A binder for this site on the DUF3783 domain-containing protein from Bacillota had to suit two kinds of surface at once. On one side, helical glutamates and a lysine lay next to a tryptophan and leucines, mixing charge with hydrophobic area. On the other, loops offered isoleucines, a proline and exposed backbone.

Target sequence: MAQIILTFGLGKEKIKVVRSIAQKNRIQIKEISRKDYNQKLGAIAGIQGFAKEKVIYNGPDFPLEMIVFSGIDSAQIDSFLADYKQTGAQTVPLKAIITPQNIFWTVEALFKELWKEHLHFLPE

Starting antibody Fv: VH: EVQLVQSGAEVKKPGESLKISCKGSGYGVTSANYGWVRQMPGKGLEWMGDIHLSRGDITYSEKFKVQVTISADKSISTAYLQWSSLKASDTAMYYCARNPGLGMLYRGDALEYWGQGTLVTVSS VL: DIVMTQTPLSLSVTPGQPASISCRSSQSLLHPNGPTFLHWYLQKPGQSPQLLIYKVSDRASGVPDRFSGSGSGTDFTLKISRVEAEDVGVYYCSQLSVGGSTFGQGTKVEIK

The two are predicted to dock like this:
């Protein structure tokens, strides 16, 4: 029901592009601050049954930009990525969706696993 | 390429223990969930549970959670399925399967890769 | 656990004719903040299962466009527009939720 794009550490130009495309498609955007990187993805996305914990993330910033799609179907993701590419902005390197498996993970845990996968995904 | 290689066929007696294995290789090998699927002779597929190889997060089917133990050794990219005391009704083919990985967006949770299966025969 | 019910359980098809398989879930698979994780698999005789369709309607790599999936909520359908000999086997739907995954009973497809 709630369609949200979560952003993590995007630069100024990229966040403007993402916000513009999200508004065009009536999708919420939520910029997640570093202090919340210990929170569960379900809480960050505002999913029923999840609440933020009283914890502060004190670790380093993530070295790569990340976007997480919540409540957004395949056609909408394809449209978003096409619109983003059409702007000519540099690609956001890490992207994921919320799944029944990762919804319980912290933001930091998702980032670490996605980063490991990203290193192996690069072309030969 | 992604591959899943399972341990060989087993012939056991009731009451014996057994641990079968599924070794993954290829991209994203530790960043994926590895599931176990039972197929009794002439019957359909039954999901038993899964484990995230890197994180160790385990989910069991209610039917199987007291019957088997799922585990992993991430240092050798291997998931395990284990019985403490086999029954004749455990005679079946056991498949391992994994998802494509976190960054595959809308493909991220389907069991895209399957092992060759491990036939377990339990008879006196 | 979410129960997945397939109909029919067996289907005998003349080559070149269409086939349709229904999959019904005991609970809505509409996720409040996620896509519907409803998938279809084919197990050909003597082989491991293979992914055909994921997330209701998306074809897996290498799957011919004669296979299509549709549906929402509790009711889902797999269609084969023209059945060919290599399409014989058992078709399974599955779902993923926070409680884990479940498969339907399977639909055996044979050629007449």
């Amino acid at each position: 029901m709630a369609q949200i794009i979560l952003t993590f550490g995007l630069g100024k130009e990229k966040i403007k592009v993402v916000r513009s495309i999200a508004q065009k498609n009536r999708i919420q955007i939520k910029e997640i601050s570093r202090k919340d990187y210990n929170q569960k993805l379900g809480a960050i996305a505002g999913i029923q049954g999840f609440a933020k914990e009283k914890v502060i993330y004190n670790g380093p910033d993530f070295p790569l930009e990340m976007i997480v799609f919540s409540g957004i179907d395949s056609a909408q993701i394809d449209s978003f990525l096409a619109d983003y590419k059409q702007t000519g902005a540099q690609t956001v390197p890490l992207k994921a969706i919320i799944t029944p498996q990762n919804i319980f993970w912290t933001v930091e845990a998702l980032f670490k696993e996605l980063w490991k996968e990203h290193l192996h995904f690069l072309p030969e | 390429e992604v591959q899943l290689v399972q341990s060989g066929a087993e012939v056991k007696k009731p009451g014996e223990s057994l641990k079968i294995s599924c070794k993954g290789s290829g991209y994203g090998v530790t960043s994926a969930n590895y599931g176990w699927v039972r197929q009794m002779p002439g019957k359909g597929l039954e999901w038993m549970g899964d484990i995230h190889l890197s994180r160790g997060d385990i989910t069991y089917s209610e039917k199987f959670k007291v019957q088997v133990t799922i585990s992993a050794d991430k240092s050798i990219s291997t998931a395990y399925l284990q019985w403490s005391s086999l029954k004749a009704s455990d005679t079946a083919m056991y498949y391992c399967a994994r998802n494509p990985g976190l960054g595959m967006l809308y493909r991220g949770d389907a069991l895209e890769y399957w092992g060759q299966g491990t036939l377990v025969t339990v008879s006196s | 656990d979410i129960v997945m019910t397939q109909t029919p359980l067996s289907l005998s098809v003349t080559p070149g004719q269409p086939a349709s398989i229904s999959c019904r879930s005991s609970q809505s698979l509409l996720h409040p903040n996620g896509p519907t994780f409803l998938h279809w698999y084919l197990q050909k005789p003597g082989q491991s299962p293979q992914l055909l369709i994921y997330k209701v309607s998306d074809r897996a790599s290498g799957v011919p466009d004669r296979f299509s999936g549709s549906g929402s909520g509790t009711d889902f359908t797999l269609k084969i527009s023209r059945v060919e000999a290599e399409d014989v086997g058992v078709y399974y739907c599955s779902q993923l939720s926070v409680g884990g995954s479940t498969f339907g009973q399977g639909t055996k497809v044979e050629i007449k």

All structures and changes in binding described here were computed, and none was measured. Numbering is sequential along each chain. Binder residues are marked VH or VL, and unmarked residues belong to the target. Each mutant was compared with the working design, initially the starting Fv.

The substitution VH G103F, in CDR-H3, was expected to reduce affinity sharply. The glycine had hydrogen-bonded through its backbone to Glu117, and the mutant could not be placed reliably on the target. Such a close backbone approach probably left no room for a ring.

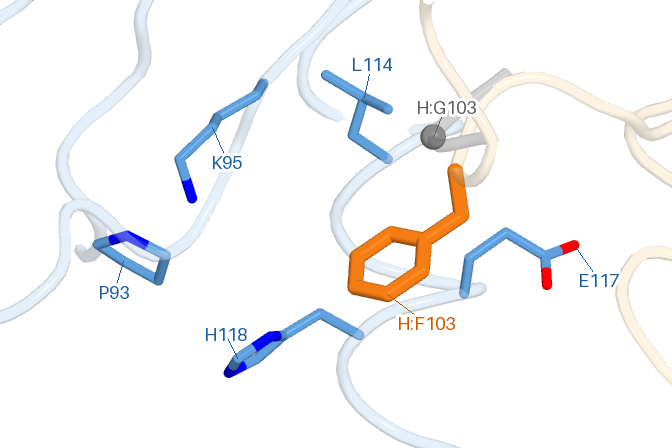
VH G103F near Lys95, Leu114, Glu117 and His118, with the old side chain gray, the new one orange and target residues blue. Dashes in these pictures mark polar contacts in a single prediction; the text goes by what most predictions agree on, which may be fewer bonds.

A large drop in affinity was predicted for VH S31D, in CDR-H1. The serine had hydrogen-bonded to the side chain and backbone of Glu113. No dependable binding mode emerged with aspartate, whose charge was plausibly repelled by this acidic helix.

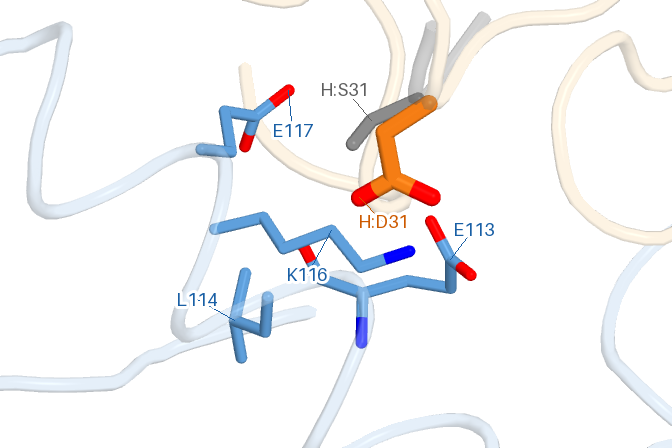
VH S31D laid onto the earlier pose, beside Glu113, Lys116 and Glu117.

VH R55M, in CDR-H2, was expected to reduce affinity greatly. Arginine had rested against Trp105 and Glu113, a pairing suited to a flat, positively charged group. The methionine complex was uncertain, but the result suggested that a long side chain alone was not enough.

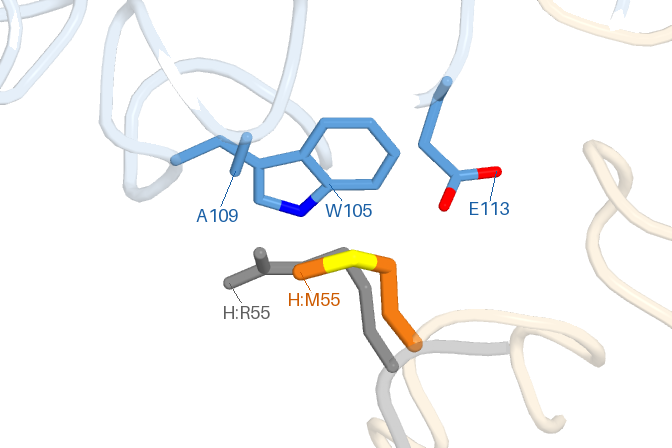
VH R55M with Trp105, Ala109 and Glu113.

With VH L102R, in CDR-H3, expected affinity fell steeply. The leucine had nestled among Trp105, Leu110, Glu113 and Leu114 while its backbone bonded to Glu117. The mutant had no well-defined fit, perhaps because burying a charge in this largely hydrophobic patch outweighed any attraction to the glutamates.

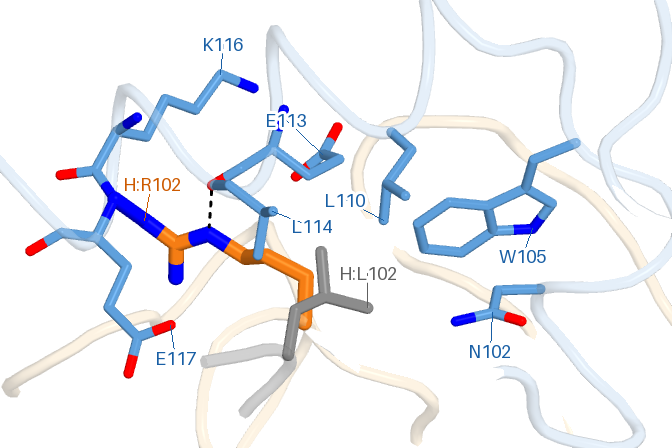
VH L102R among Trp105, Leu110, Glu113, Leu114 and Glu117.

The CDR-H2 substitution VH D57K was expected to reduce affinity. Aspartate had formed a hydrogen bond with Trp105, presumably accepting it from the indole NH. Lysine cannot play that part, which may explain the loss, although its own placement remained unclear.

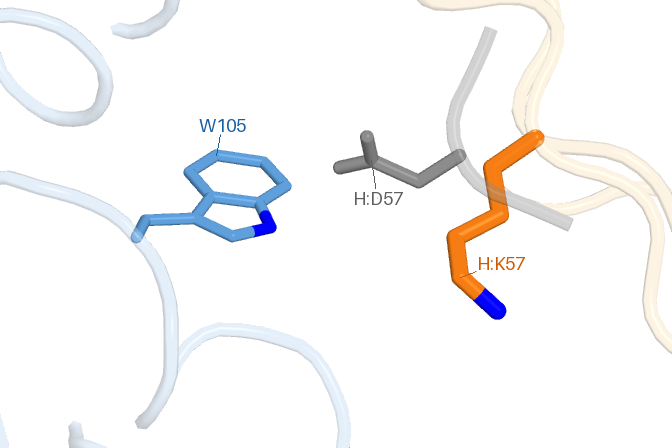
VH D57K beside Trp105.

For VL G99P, in CDR-L3, the prediction was much lower affinity. The glycine had made no lasting contact with the target and the mutant gave no trustworthy complex, so contacts did not explain the result. Proline may have distorted the loop carrying VL Leu96 and VL Val98, which both touched Pro100.

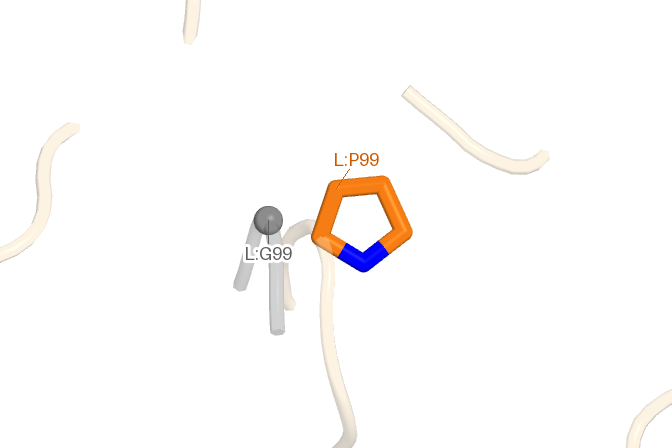
VL G99P laid onto the earlier pose, with no target residue near enough to draw.

VH S54T, in CDR-H2, was predicted to lower affinity. The serine had hydrogen-bonded to Glu113 and Lys116, whereas the mutant's position was unresolved. Threonine kept a hydroxyl, so its added methyl may have crowded the site or turned that hydroxyl away.

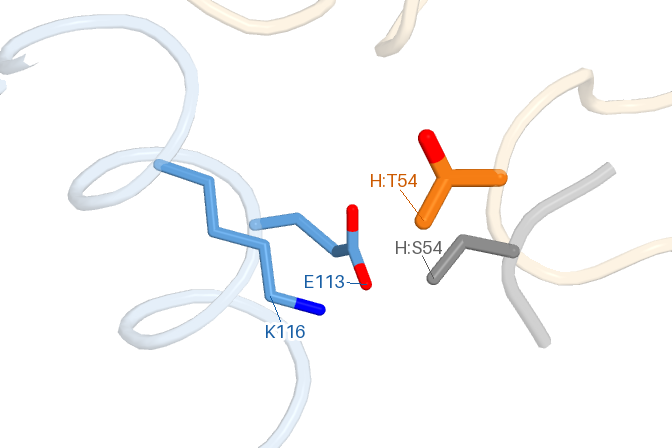
VH S54T with Glu113 and Lys116.

Affinity was expected to stay about the same with VH Y106L, in CDR-H3. Tyrosine had lain against Ser74, Ile77 and Asp78 and hydrogen-bonded to Asp78. Leucine instead met Phe69, Lys95 and Ala96, while the neighbouring VH Leu105 lost touch with Ala96. The exchange appeared roughly even, and the working design kept its tyrosine.

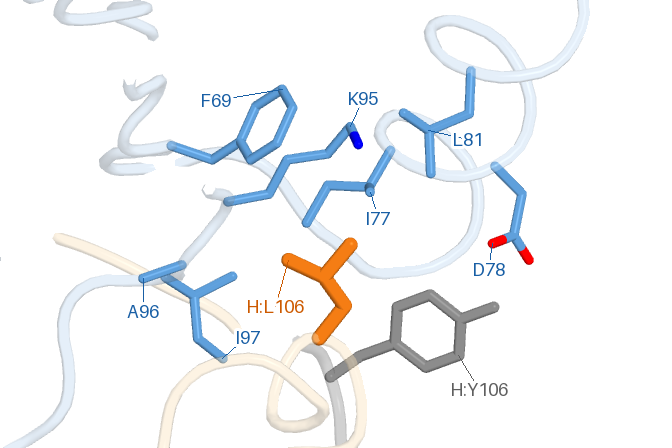
VH Y106L with Phe69, Ile77, Asp78, Lys95 and Ala96.

VL F37Y, in CDR-L1, was expected to enhance affinity. Phenylalanine had leaned on Ile97, Thr99 and Pro100. Tyrosine kept the Pro100 contact and hydrogen-bonded to the backbone of Ile98, so its hydroxyl may have helped by satisfying an exposed peptide group. Elsewhere, VH Tyr27 and VH Ser31 gained hydrogen bonds to Glu117, VH Ser31 lost its bond to the Glu113 side chain, and VH Leu105 reached Ile77. This mutant became the working design.

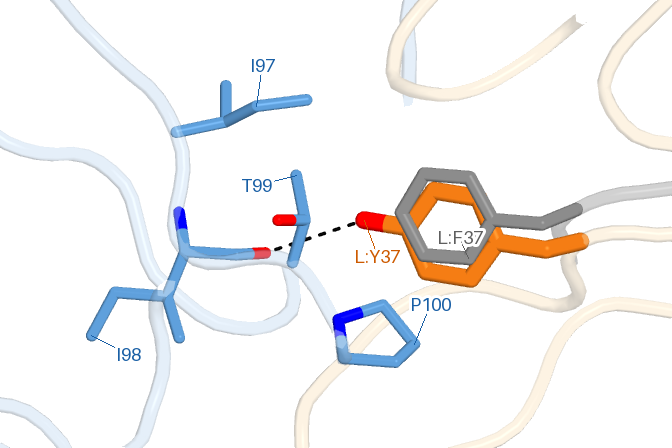
VL F37Y beside Ile97, Ile98, Thr99 and Pro100.

On that background, VH R55L was expected to reduce affinity severely. Arginine's packing against Trp105 and Glu113 gave way to an ill-defined complex. Like methionine, leucine offered hydrophobic surface without the charge that probably suited both the indole and the carboxylate.

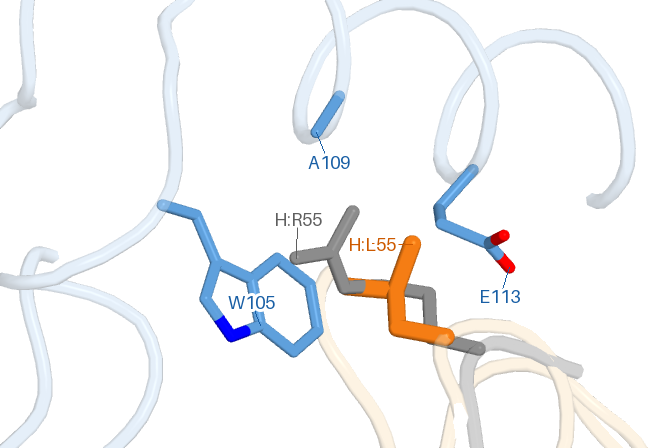
VH R55L with Trp105, Ala109 and Glu113.

A steep loss of affinity was predicted for VH L102E. Leucine had filled the patch formed by Trp105, Leu110, Glu113 and Leu114, and no reliable arrangement was found for glutamate. Repulsion may have contributed, but because arginine also fared badly, lost hydrophobic packing was the simpler inference.

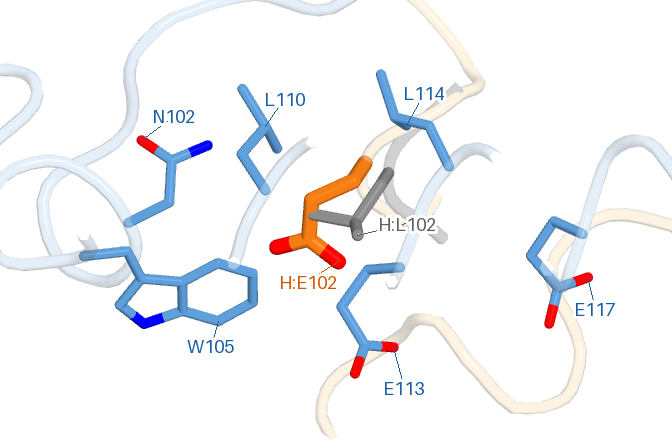
VH L102E among Trp105, Leu110, Glu113, Leu114 and Glu117.

In CDR-L3, VL L96D was expected to reduce affinity by a wide margin. The leucine had covered Pro100 and Gln101, while the aspartate's contacts could not be established. A shorter, charged side chain would probably pack less well and be costly to strip of water.

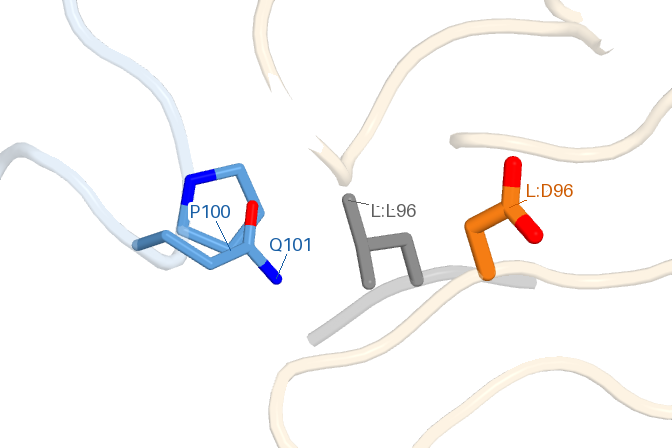
VL L96D next to Pro100 and Gln101.

The CDR-L1 substitution VL P35L was expected to enhance affinity. Proline had touched only Gly71, but leucine extended along Gly71, Ile72 and Asp73. VL His31 also came against Pro100 as VL Val98 left it. Broader coverage of the target loop was a plausible cause, as was a freer CDR-L1 backbone. The substitution joined VL F37Y in the working design.

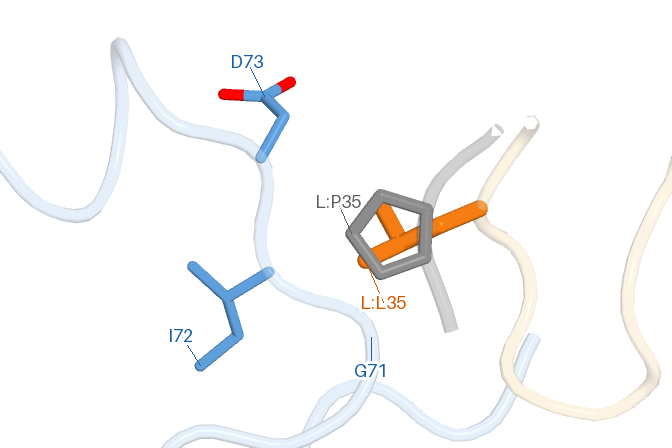
VL P35L along Gly71, Ile72 and Asp73.

At the same position, VL L35W was predicted to cut affinity heavily. Tryptophan kept leucine's partners, reached Ile97 and hydrogen-bonded to the Ile72 backbone, while VL Asn33 gained a bond to the Ile98 backbone. These added contacts did not account for the loss, though the bulky ring may have introduced strain. Leucine was retained.

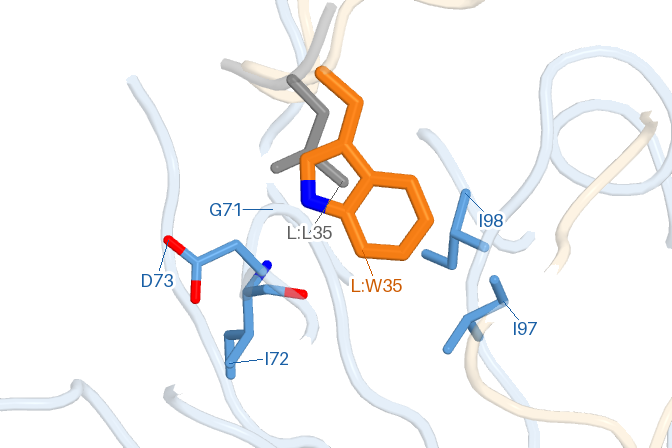
VL L35W with Gly71, Ile72, Asp73, Ile97 and Ile98.

VH R55L, now made alongside both retained VL substitutions, was again expected to reduce affinity greatly. Arginine had still lain against Trp105 and Glu113, and the leucine mutant again lacked a settled orientation. The changes in CDR-L1 apparently did not make it dispensable.

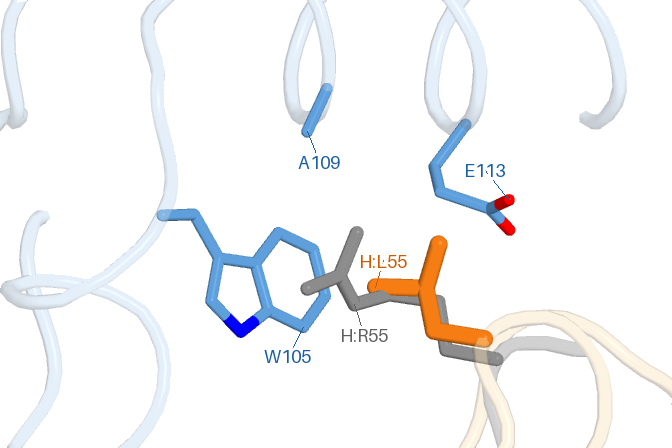
VH R55L shown against Trp105, Ala109 and Glu113.

Expected affinity dropped sharply with VH N33W, in CDR-H1. The asparagine, which had touched Gln101 in the starting Fv, had no persistent contact in the working design. Tryptophan reached Gln101 and VL Asn33 gained a hydrogen bond to the Ile98 backbone, but the backbone of VH Leu102 lost its bond to Glu117. The large ring may have pushed CDR-H3 out of position.

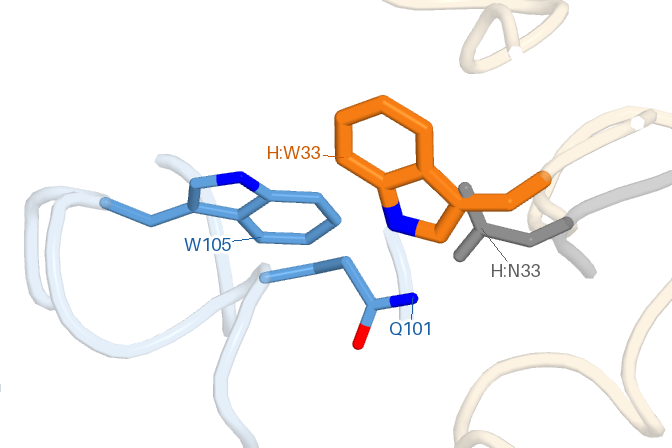
VH N33W near Gln101 and Trp105.

VH Y106F was expected to leave affinity essentially unchanged. In the working design the tyrosine touched only Ile77, and phenylalanine held no consistent contact. As with leucine earlier, the result suggested that this position depended little on tyrosine. The substitution was not carried forward.

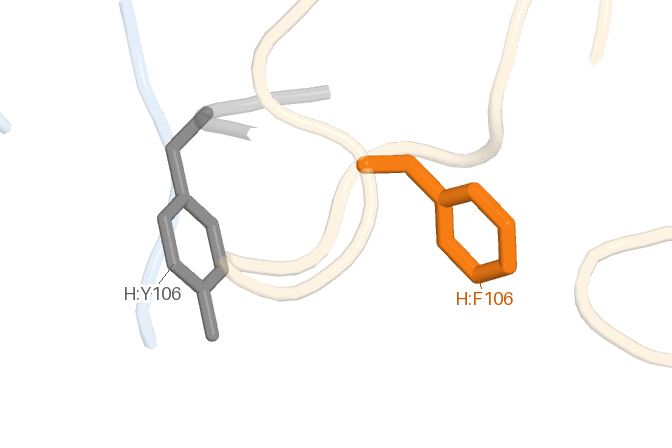
VH Y106F, with the old binder laid onto the new pose and no target residue near enough to draw.

The best design of the series carried VL F37Y and VL P35L. It was expected to have much higher affinity than the starting Fv, and its interface was modelled with moderate confidence.

Final design: VH: EVQLVQSGAEVKKPGESLKISCKGSGYGVTSANYGWVRQMPGKGLEWMGDIHLSRGDITYSEKFKVQVTISADKSISTAYLQWSSLKASDTAMYYCARNPGLGMLYRGDALEYWGQGTLVTVSS VL: DIVMTQTPLSLSVTPGQPASISCRSSQSLLHPNGLTYLHWYLQKPGQSPQLLIYKVSDRASGVPDRFSGSGSGTDFTLKISRVEAEDVGVYYCSQLSVGGSTFGQGTKVEIK

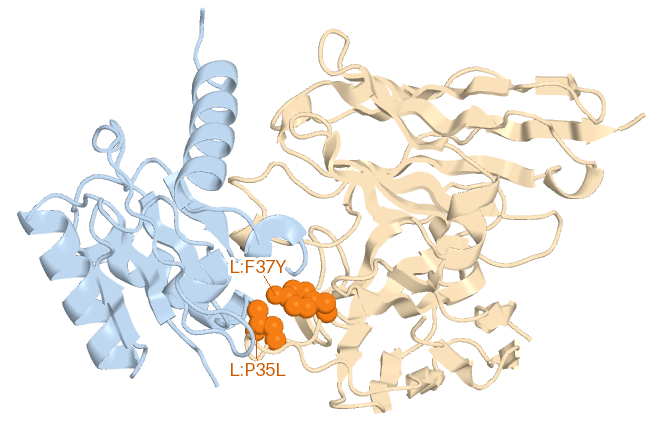
The whole final complex, with the target pale blue, the binder pale orange and the side chains changed by VL P35L and VL F37Y as orange spheres.

Against Trp105 and the acidic helix, the predictions favored a hydrophobic leucine at VH 102 and a glycine at VH 103, both presenting backbone to Glu117. They also favored arginine at VH 55 over uncharged replacements, and small hydroxyl side chains at VH 31 and VH 54 for hydrogen bonding. Aspartate was preferred to lysine at VH 57, although its bond to Trp105 was absent from the final model.

Against the target loops, the preferences were leucine at VL 96 over Pro100 and Gln101, a mid-sized leucine at VL 35 along Gly71 to Asp73, and tyrosine at VL 37 on Pro100. The tyrosine's bond to Ile98 did not persist in the final model, so the reason for its advantage stayed tentative. VH 106 tolerated leucine or phenylalanine. The predictions argued against charge in place of VH Leu102 or VL Leu96, an acid at VH 31, proline at VL 99, and large rings at VH 33, VH 103 or VL 35, even where a ring added contacts.